Substitutions in a minibinder against ribonuclease P protein

The starting design is an 84-residue minibinder that lies across the ribonuclease P protein component from Eubacteriales, anchored by a loop, a helix and a short strand.

Target: MNKALRLTNSASFNYIYRNGTALSSPILVLFYVKAAGLKFGVSVSKKVGGSVARNKAKRRIREAIRKILPRLGGNYNYVISAREGIADASFDDILGALLSLFEKAGHLKA

Starting design: GDEEIAAALQKRLTPLLKNMAKGGAVKFSEFSSKELDLMKKRYKRLKAQITKEKLGDLSKDDQDLIVFSKDLVFALADVEEDND

In silico complex, binder last:
């Protein structure tokens, strides 16, 4: 995922948690707010496991965002948060869950 | 006091958490950062009580908070953010 598209501080994450719309699935939560551009934050529940497991989850979520990015229109800042169950998920499960959340939000292009 | 405030907040917050758990779209914007922090503290205290007491010994409202607070953890930032 392009670094220009990343949220870079906890204040930006907290703004989205507090002010955004949240949608949940068994392995992910999607938060979003209207914005001037397009930014993504990734967060991981500490219940996912140790640092190796959490970093793996972050990498796989970033890769899923990269694959979905051509189908997003912009003008939102997002946080994608991994729930505990992501530790047992395949990449295809993560990608499918994230696509479903973006579709439910109405943010996917045709 | 803080416990009375937290109990009132709990009654407002729990329906949102239940809706979120069912896949519904929810917003927490009607709660301040301080209000959400009070609920995080209450959740953690109740969670510690369960390791010492049975879930059924808690009030219905506290039982619901425990059951549905998996999604609250994300909203209250018990997460590691990818912002290194």
């Amino acid at each position: 995922m392009n670094k220009a598209l990343r949220l870079t501080n906890s204040a930006s994450f907290n703004y989205i948690y507090r002010n955004g719309t949240a949608l949940s699935s068994p392995i992910l939560v999607l938060f979003y707010v209207k914005a001037a551009g397009l930014k993504f934050g990734v967060s991981v529940s500490k219940k996912v496991g140790g640092s190796v497991a959490r970093n793996k989850a972050k990498r796989r979520i970033r890769e899923a965002i990269r694959k979905i990015l051509p189908r997003l229109g912009g003008n939102y800042n997002y946080v994608i948060s991994a729930r505990e169950g992501i530790a047992d998920a395949s990449f295809d499960d993560i990608l499918g869950a994230l696509l479903s959340l973006f579709e439910k939000a109405g943010h996917l292009k045709a | 006091g803080d416990e009375e405030i937290a109990a009132a907040l709990q009654k407002r917050l729990t329906p949102l958490l239940k809706n979120m758990a069912k896949g519904g779209a929810v917003k927490f914007s009607e709660f301040s950062s301080k209000e959400l922090d009070l609920m995080k503290k209450r959740y953690k205290r109740l969670k510690a009580q369960i390791t010492k007491e049975k879930l059924g010994d808690l009030s219905k409202d506290d039982q619901d908070l425990i059951v549905f607070s998996k999604d609250l953890v994300f909203a209250l930032a018990d997460v590691e953010e990818d912002n290194d």

The loop after the binder's first helix follows target residues 18–23, its third helix meets target Ser24, Val29 and Arg83, and its terminal strand pairs with target Val42 and Val44 beside the basic Arg54, Lys58 and Arg62. All structures, and all gains or losses in binding, are computed rather than measured. Each design is made from the best so far, called the reference. Substituted residues are the binder's, and the partners they touch are the target's.

1. The first design changes phenylalanine 68 to histidine, serine 69 to valine and glutamate 80 to aspartate. The first two, in the third helix, have no steady partners, while Glu80 pairs with the Val44 backbone and forms salt bridges to Arg54 and Lys58. This binder is predicted to hold the target more loosely. Asp80 keeps those interactions and the helix positions stay unengaged, so the contacts do not explain the decline.

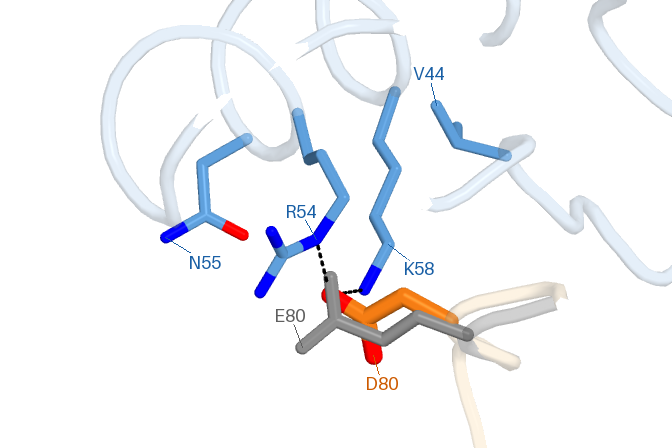
Glutamate 80 to aspartate near target Val44, Arg54 and Lys58, with the old side chain gray, the new one orange and target residues blue. Each close-up shows one of several predicted models, with close polar atoms joined by dashes; the text counts only contacts that most of the models share.

2. Phenylalanine 68 to histidine and serine 69 to valine now accompany lysine 70 to leucine, replacing a side chain that grazes Arg83. In this model, the binder appears far better at binding and becomes the reference. His68 hydrogen-bonds to Ser81 and packs against Arg83, Val69 rests on Val29 and Phe31, and Leu70 has no steady partner. Removing a positive charge near Arg83 may let the helix settle, though no substitution is tested alone.

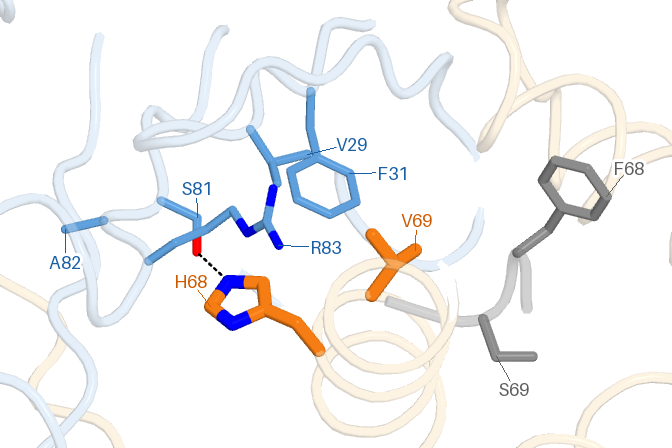
Phenylalanine 68 to histidine and serine 69 to valine near target Val29, Phe31, Ser81 and Arg83, with the old binder overlaid on the new pose.

3. Aspartate 61 to arginine, valine 69 to threonine and leucine 72 to serine alter the same helix. Asp61 forms a salt bridge with Arg83, Val69 touches Val29 and Phe31, and Leu72 touches Tyr17 and Phe31. Against the reference, predicted binding is weaker. The salt bridge and Val29 contact disappear; charge reversal and poorer cover of a hydrophobic patch may both contribute.

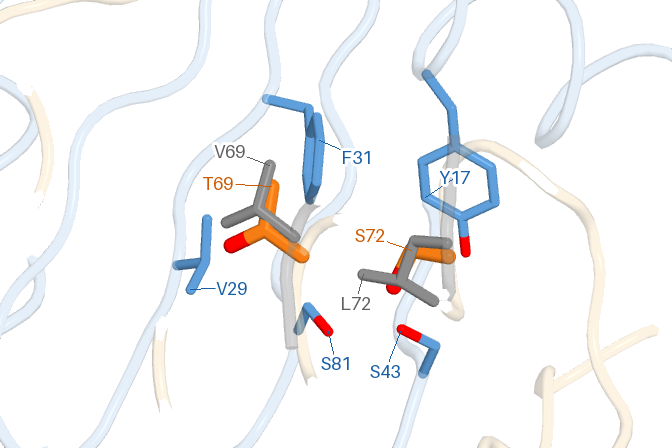
Leucine 72 to serine and valine 69 to threonine beside target Tyr17, Val29 and Phe31.

4. In the strand, glutamate 80 to aspartate is paired with glutamate 81 to leucine. Glu80 bridges Arg54 and Lys58; Glu81 lies on Phe13 and hydrogen-bonds to Tyr17. With these substitutions, modelled binding appears essentially unaffected. Asp80 retains only the Arg54 bridge, while Leu81 packs against Ser10, Phe13 and Ser43, perhaps compensating for the lost hydrogen bond.

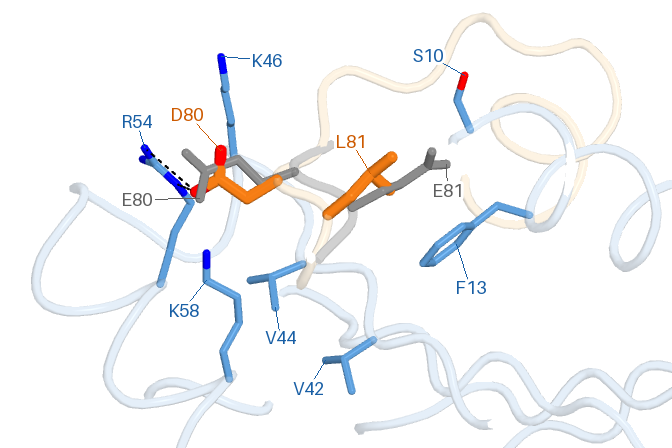
Glutamate 80 to aspartate and glutamate 81 to leucine near target Ser10, Phe13, Arg54 and Lys58.

5. Next come methionine 20 to glutamine, phenylalanine 28 to methionine and glutamate 81 to glutamine. Met20 brushes Ala22 and Ser24, Phe28 in the loop packs on Arg18 and pairs with the Gly20 backbone, and Glu81 meets Phe13 and Tyr17. The change is predicted to hurt binding greatly. Gln81 keeps its partners and Gln20 remains peripheral, but Met28 leaves Arg18 and binder Lys27 leaves Thr21, suggesting a loosened loop.

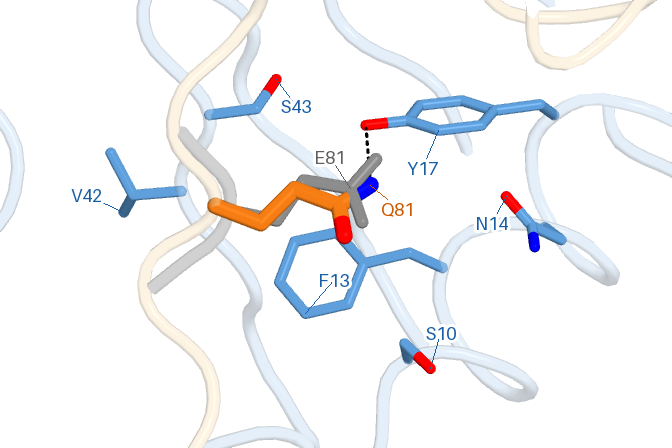
Glutamate 81 to glutamine beside target Phe13 and Tyr17.

6. Valine 73 to tryptophan and glutamate 81 to asparagine replace two neighbours of Tyr17; Val73, in the third helix, also bonds to Arg18 through its backbone. The resulting binder is expected to bind less tightly. Both positions lose Tyr17, with Asn81 turning to Ser43. Trp73 presses on Arg18, and its bulk may explain why binder Phe28 and Asp37 lose that residue.

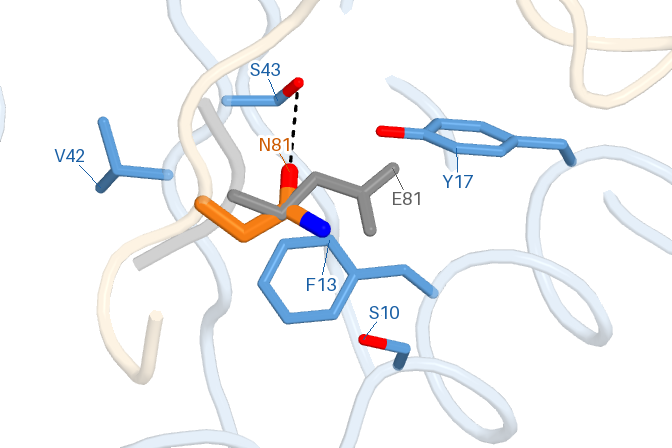
Glutamate 81 to asparagine near target Phe13, Tyr17 and Ser43.

7. This design combines phenylalanine 28 to arginine, serine 33 to glycine and histidine 68 to leucine. Phe28 and the second helix's Ser33 both engage Arg18, while His68 meets Ser81 and Arg83. The model leaves the binder far worse at binding, with no reliable placement on the target. A positive charge near Arg18 and the removal of two hydrogen-bonding side chains are plausible causes.

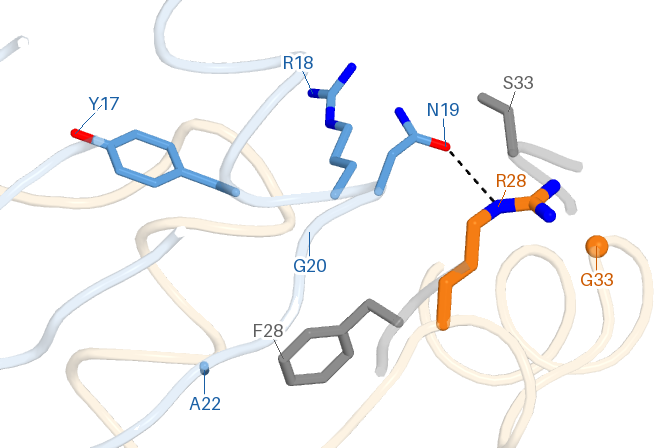
Phenylalanine 28 to arginine and serine 33 to glycine near target Arg18 and Gly20.

8. Phenylalanine 28 to aspartate and leucine 72 to tryptophan replace residues resting on Arg18 and on Tyr17 and Phe31, respectively. Relative to the reference, computed binding is far weaker. The pose is too uncertain to assign contacts, but the loop may miss its aromatic ring, or tryptophan may crowd the helix.

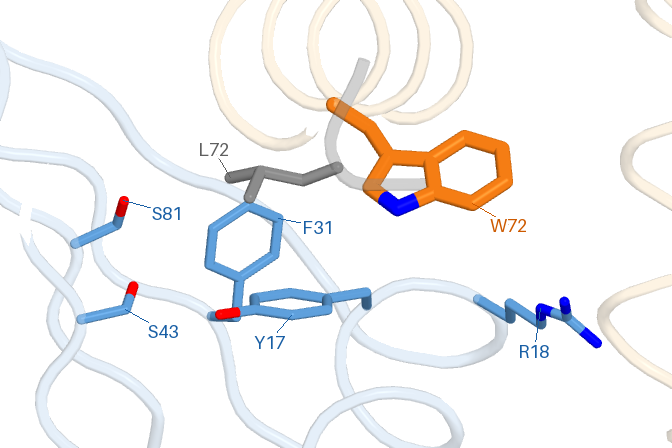
Leucine 72 to tryptophan near target Tyr17 and Phe31.

9. Glutamate 80 to aspartate, at the Arg54 and Lys58 site, joins asparagine 83 to phenylalanine, where the binder's tail touches Asn9. In their presence, predicted binding appears about the same. Asp80 keeps both salt bridges, and Phe83 spreads over Thr8, Asn9, Ser10 and Phe13. Extra contact at this edge seemingly adds little.

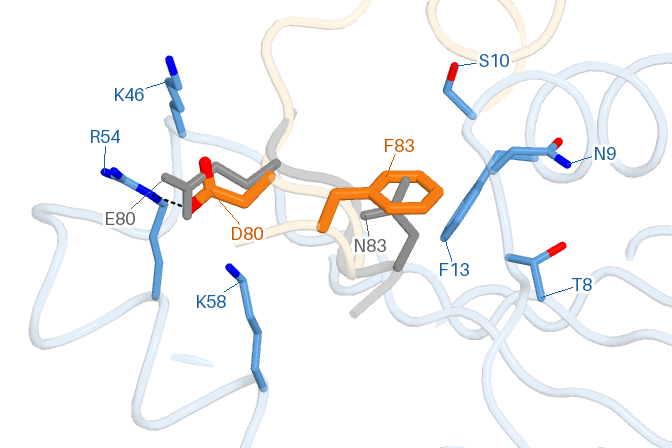
Glutamate 80 to aspartate and asparagine 83 to phenylalanine near target Asn9, Phe13, Arg54 and Lys58.

10. Phenylalanine 28 to asparagine and aspartate 61 to methionine replace partners of Arg18 and Arg83, respectively. The pair is computed to harm binding severely. Asn28 trades packing for a hydrogen bond to the Tyr17 backbone, Met61 cannot form the salt bridge, and binder Val73 loses Tyr17. Either the ring or the charge could be what is missed.

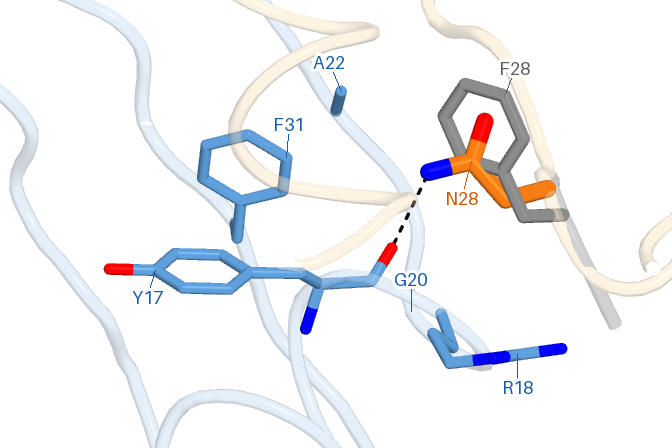
Phenylalanine 28 to asparagine beside target Tyr17, Arg18 and Gly20.

11. The substitutions are serine 29 to histidine, aspartate 78 to tryptophan and glutamate 80 to isoleucine. Ser29 touches Asn19, Asp78 holds Lys46 by backbone and charge, and Glu80 engages Val44, Arg54 and Lys58. This binder is predicted to bind far more loosely. His29 and Ile80 only skim the target, and Trp78 has no stable partner. Removing two acids from so basic a surface probably undoes the strand pairing.

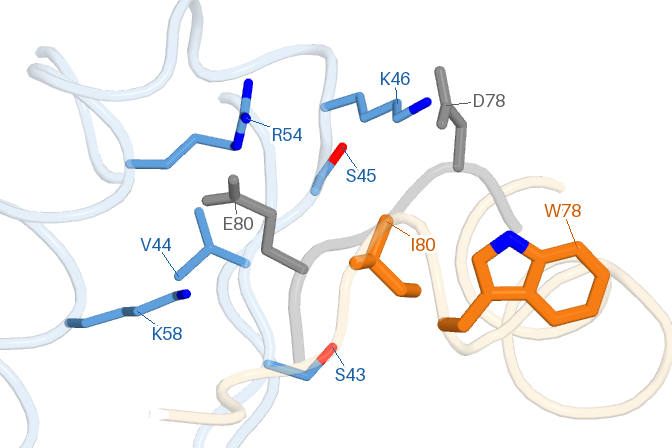
Glutamate 80 to isoleucine and aspartate 78 to tryptophan near target Val44, Lys46, Arg54 and Lys58.

12. Phenylalanine 28 to tyrosine, beside Arg18 and Gly20, comes with aspartate 82 to glycine. Asp82 pairs with the Val42 backbone, touches Lys58 and forms a salt bridge with Arg62. In the model, binding appears worse. Tyr28 makes only glancing contacts, and Gly82 has just a backbone bond to Arg62. Both the loop and the strand's end seem less secure.

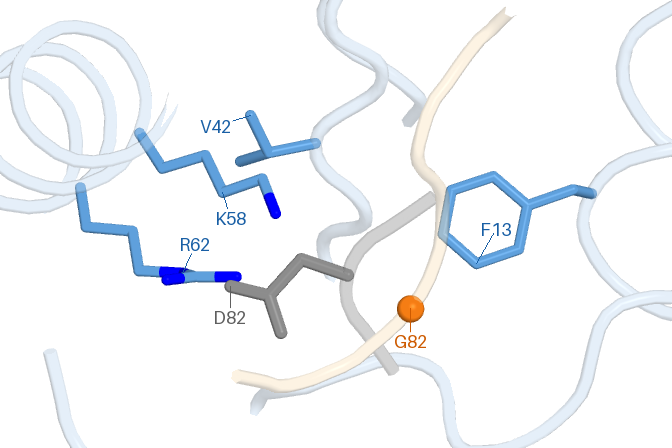
Aspartate 82 to glycine near target Val42, Lys58 and Arg62.

13. Valine 26 to alanine and valine 79 to alanine trim a loop residue paired with Ala22 and a strand residue lying on Val44 and Ser45. Predicted binding is roughly equivalent to the reference. Ala26 preserves the backbone bond and Ala79 makes only light contact, so neither valine side chain seems essential.

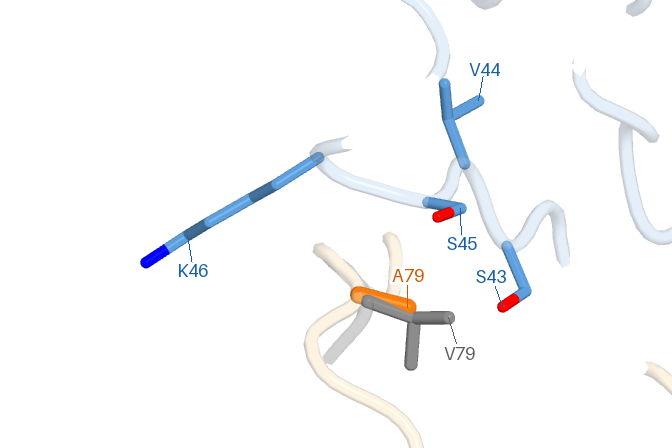
Valine 79 to alanine beside target Val44 and Ser45.

14. Aspartate 64 to asparagine, leucine 72 to arginine and glutamate 81 to isoleucine affect, in turn, a salt bridge to Arg83, packing on Tyr17 and Phe31, and contacts with Phe13 and Tyr17. With all three, computed binding appears largely unchanged. Asn64 hydrogen-bonds to Arg83 and Glu84, and Ile81 covers Thr8, Ser10 and Phe13. Arg72 keeps both aromatic partners and bonds to Ser81, its long aliphatic stem probably standing in for leucine.

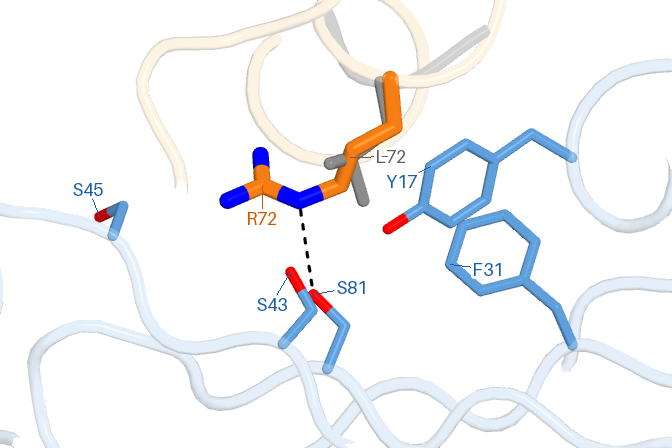
Leucine 72 to arginine near target Tyr17, Phe31 and Ser81.

15. Valine 69 to alanine and asparagine 83 to serine shorten residues touching Val29 and Phe31, and Asn9, respectively. The change is about neutral for predicted binding. Ala69 loses its partners and Ser83 just reaches Thr8, suggesting that valine's packing alone does not explain the gain in design 2.

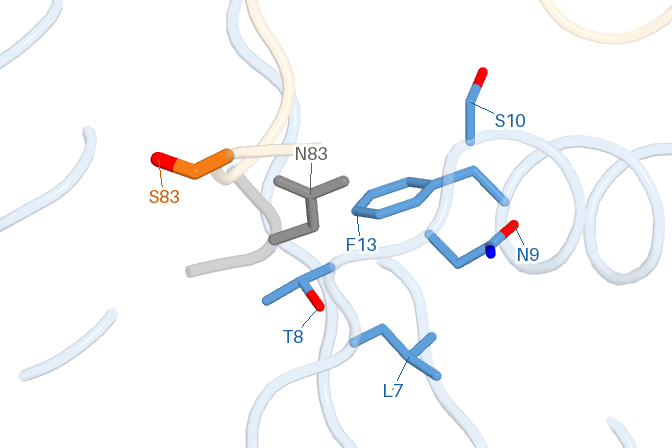
Asparagine 83 to serine near target Thr8 and Asn9.

16. Lysine 27 to proline, in the loop against Thr21, accompanies glutamate 80 to aspartate, facing Arg54 and Lys58. This binder is predicted to bind more tightly and becomes the reference. Asp80 keeps both bridges. Pro27 hardly touches the target, but binder Phe28 shifts from Arg18 to Ala22 and binder Ser29 gains a backbone bond to Gly20. Since earlier Asp80 designs bring no gain, proline may help by stiffening the loop or removing a positive charge, though it is not tested alone.

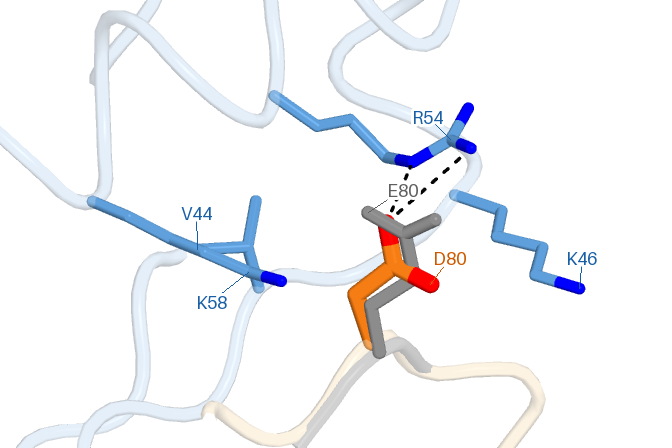
Glutamate 80 to aspartate near target Val44, Arg54 and Lys58.

17. Alanine 25 to arginine and aspartate 82 to tryptophan replace a loop residue on Leu23 and the partner of Val42 and Arg62. In this model, the binder appears much poorer at binding. Arg25 finds no steady contact, Trp82 loses the backbone pairing and salt bridge, and backbone bonds to target Gly20, Ala22 and Ser24 vanish. The larger side chains may dislodge both anchors.

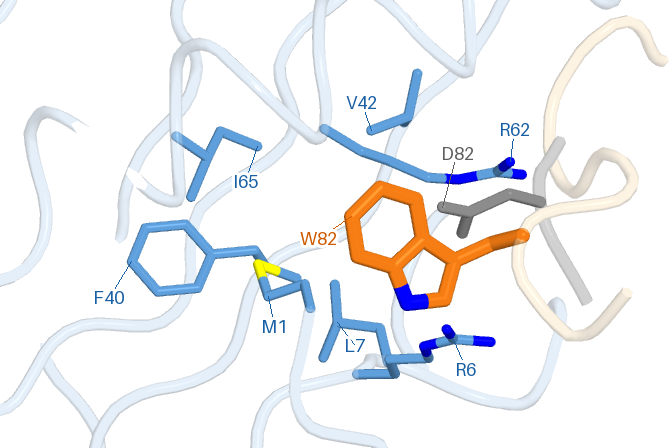
Aspartate 82 to tryptophan near target Leu7, Val42 and Arg62.

18. Proline 27 to histidine and leucine 65 to tyrosine alter a light contact with Gly20 and Thr21 and a helix residue packed against Ser24 and Arg83. Compared with the reference, predicted binding is far weaker. His27 remains peripheral, Tyr65 exchanges Arg83 for Val29, and binder Phe28 loses Gly20 and Ala22. A more flexible loop or a crowded helix could be responsible.

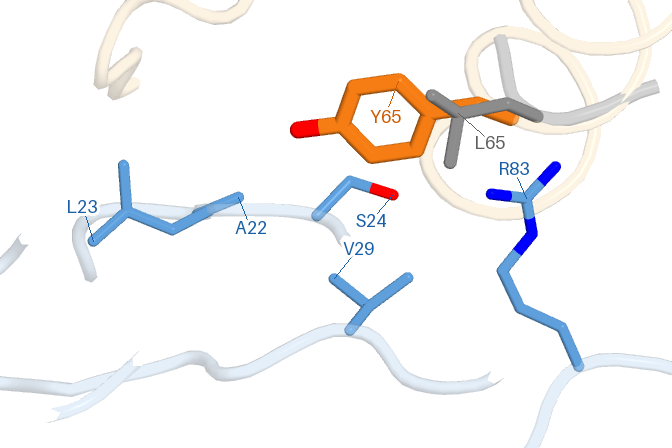
Leucine 65 to tyrosine near target Ser24, Val29 and Arg83.

Design 16 is the best overall, with a confidently modelled interface and far better predicted binding than the start. It carries lysine 27 to proline, phenylalanine 68 to histidine, serine 69 to valine, lysine 70 to leucine and glutamate 80 to aspartate.

Final design: GDEEIAAALQKRLTPLLKNMAKGGAVPFSEFSSKELDLMKKRYKRLKAQITKEKLGDLSKDDQDLIVHVLDLVFALADVDEDND

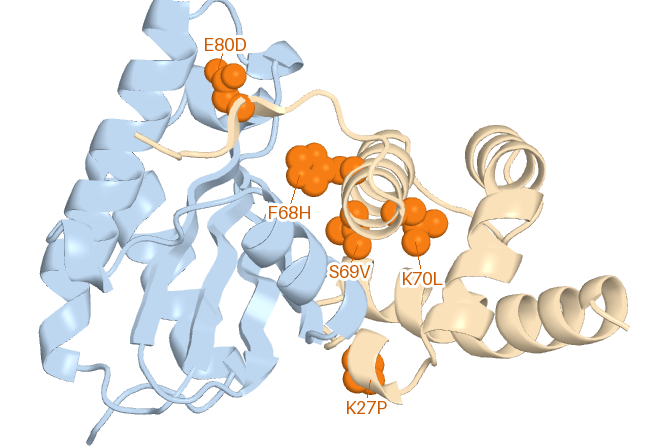
The final complex, with the target pale blue, the binder pale orange and side chains that differ from the start as orange spheres.

The predictions favor three anchors, although every lesson comes from combined substitutions. The first is a loop paired with the backbone of target Gly20 and Ala22, best with binder Pro27 and Phe28; every design replacing that phenylalanine fares worse. Nearby, binder Ser33 and Asp37 hold target Arg18. The second is a helix offering Asp61, Leu65 and His68 to target Arg83, with a small nonpolar residue at 69 and leucine or arginine at 72 over target Tyr17 and Phe31. The third is a strand with acids at binder positions 78, 80 and 82, facing target Lys46, Arg54, Lys58 and Arg62. Binder positions 26, 79 and 83 appear tolerant, and 81 accepts leucine or isoleucine. The predictions disfavor removing the strand's acids or Asp61, disturbing the loop's backbone pairing, and placing large aromatic side chains at binder positions 65, 72 or 73.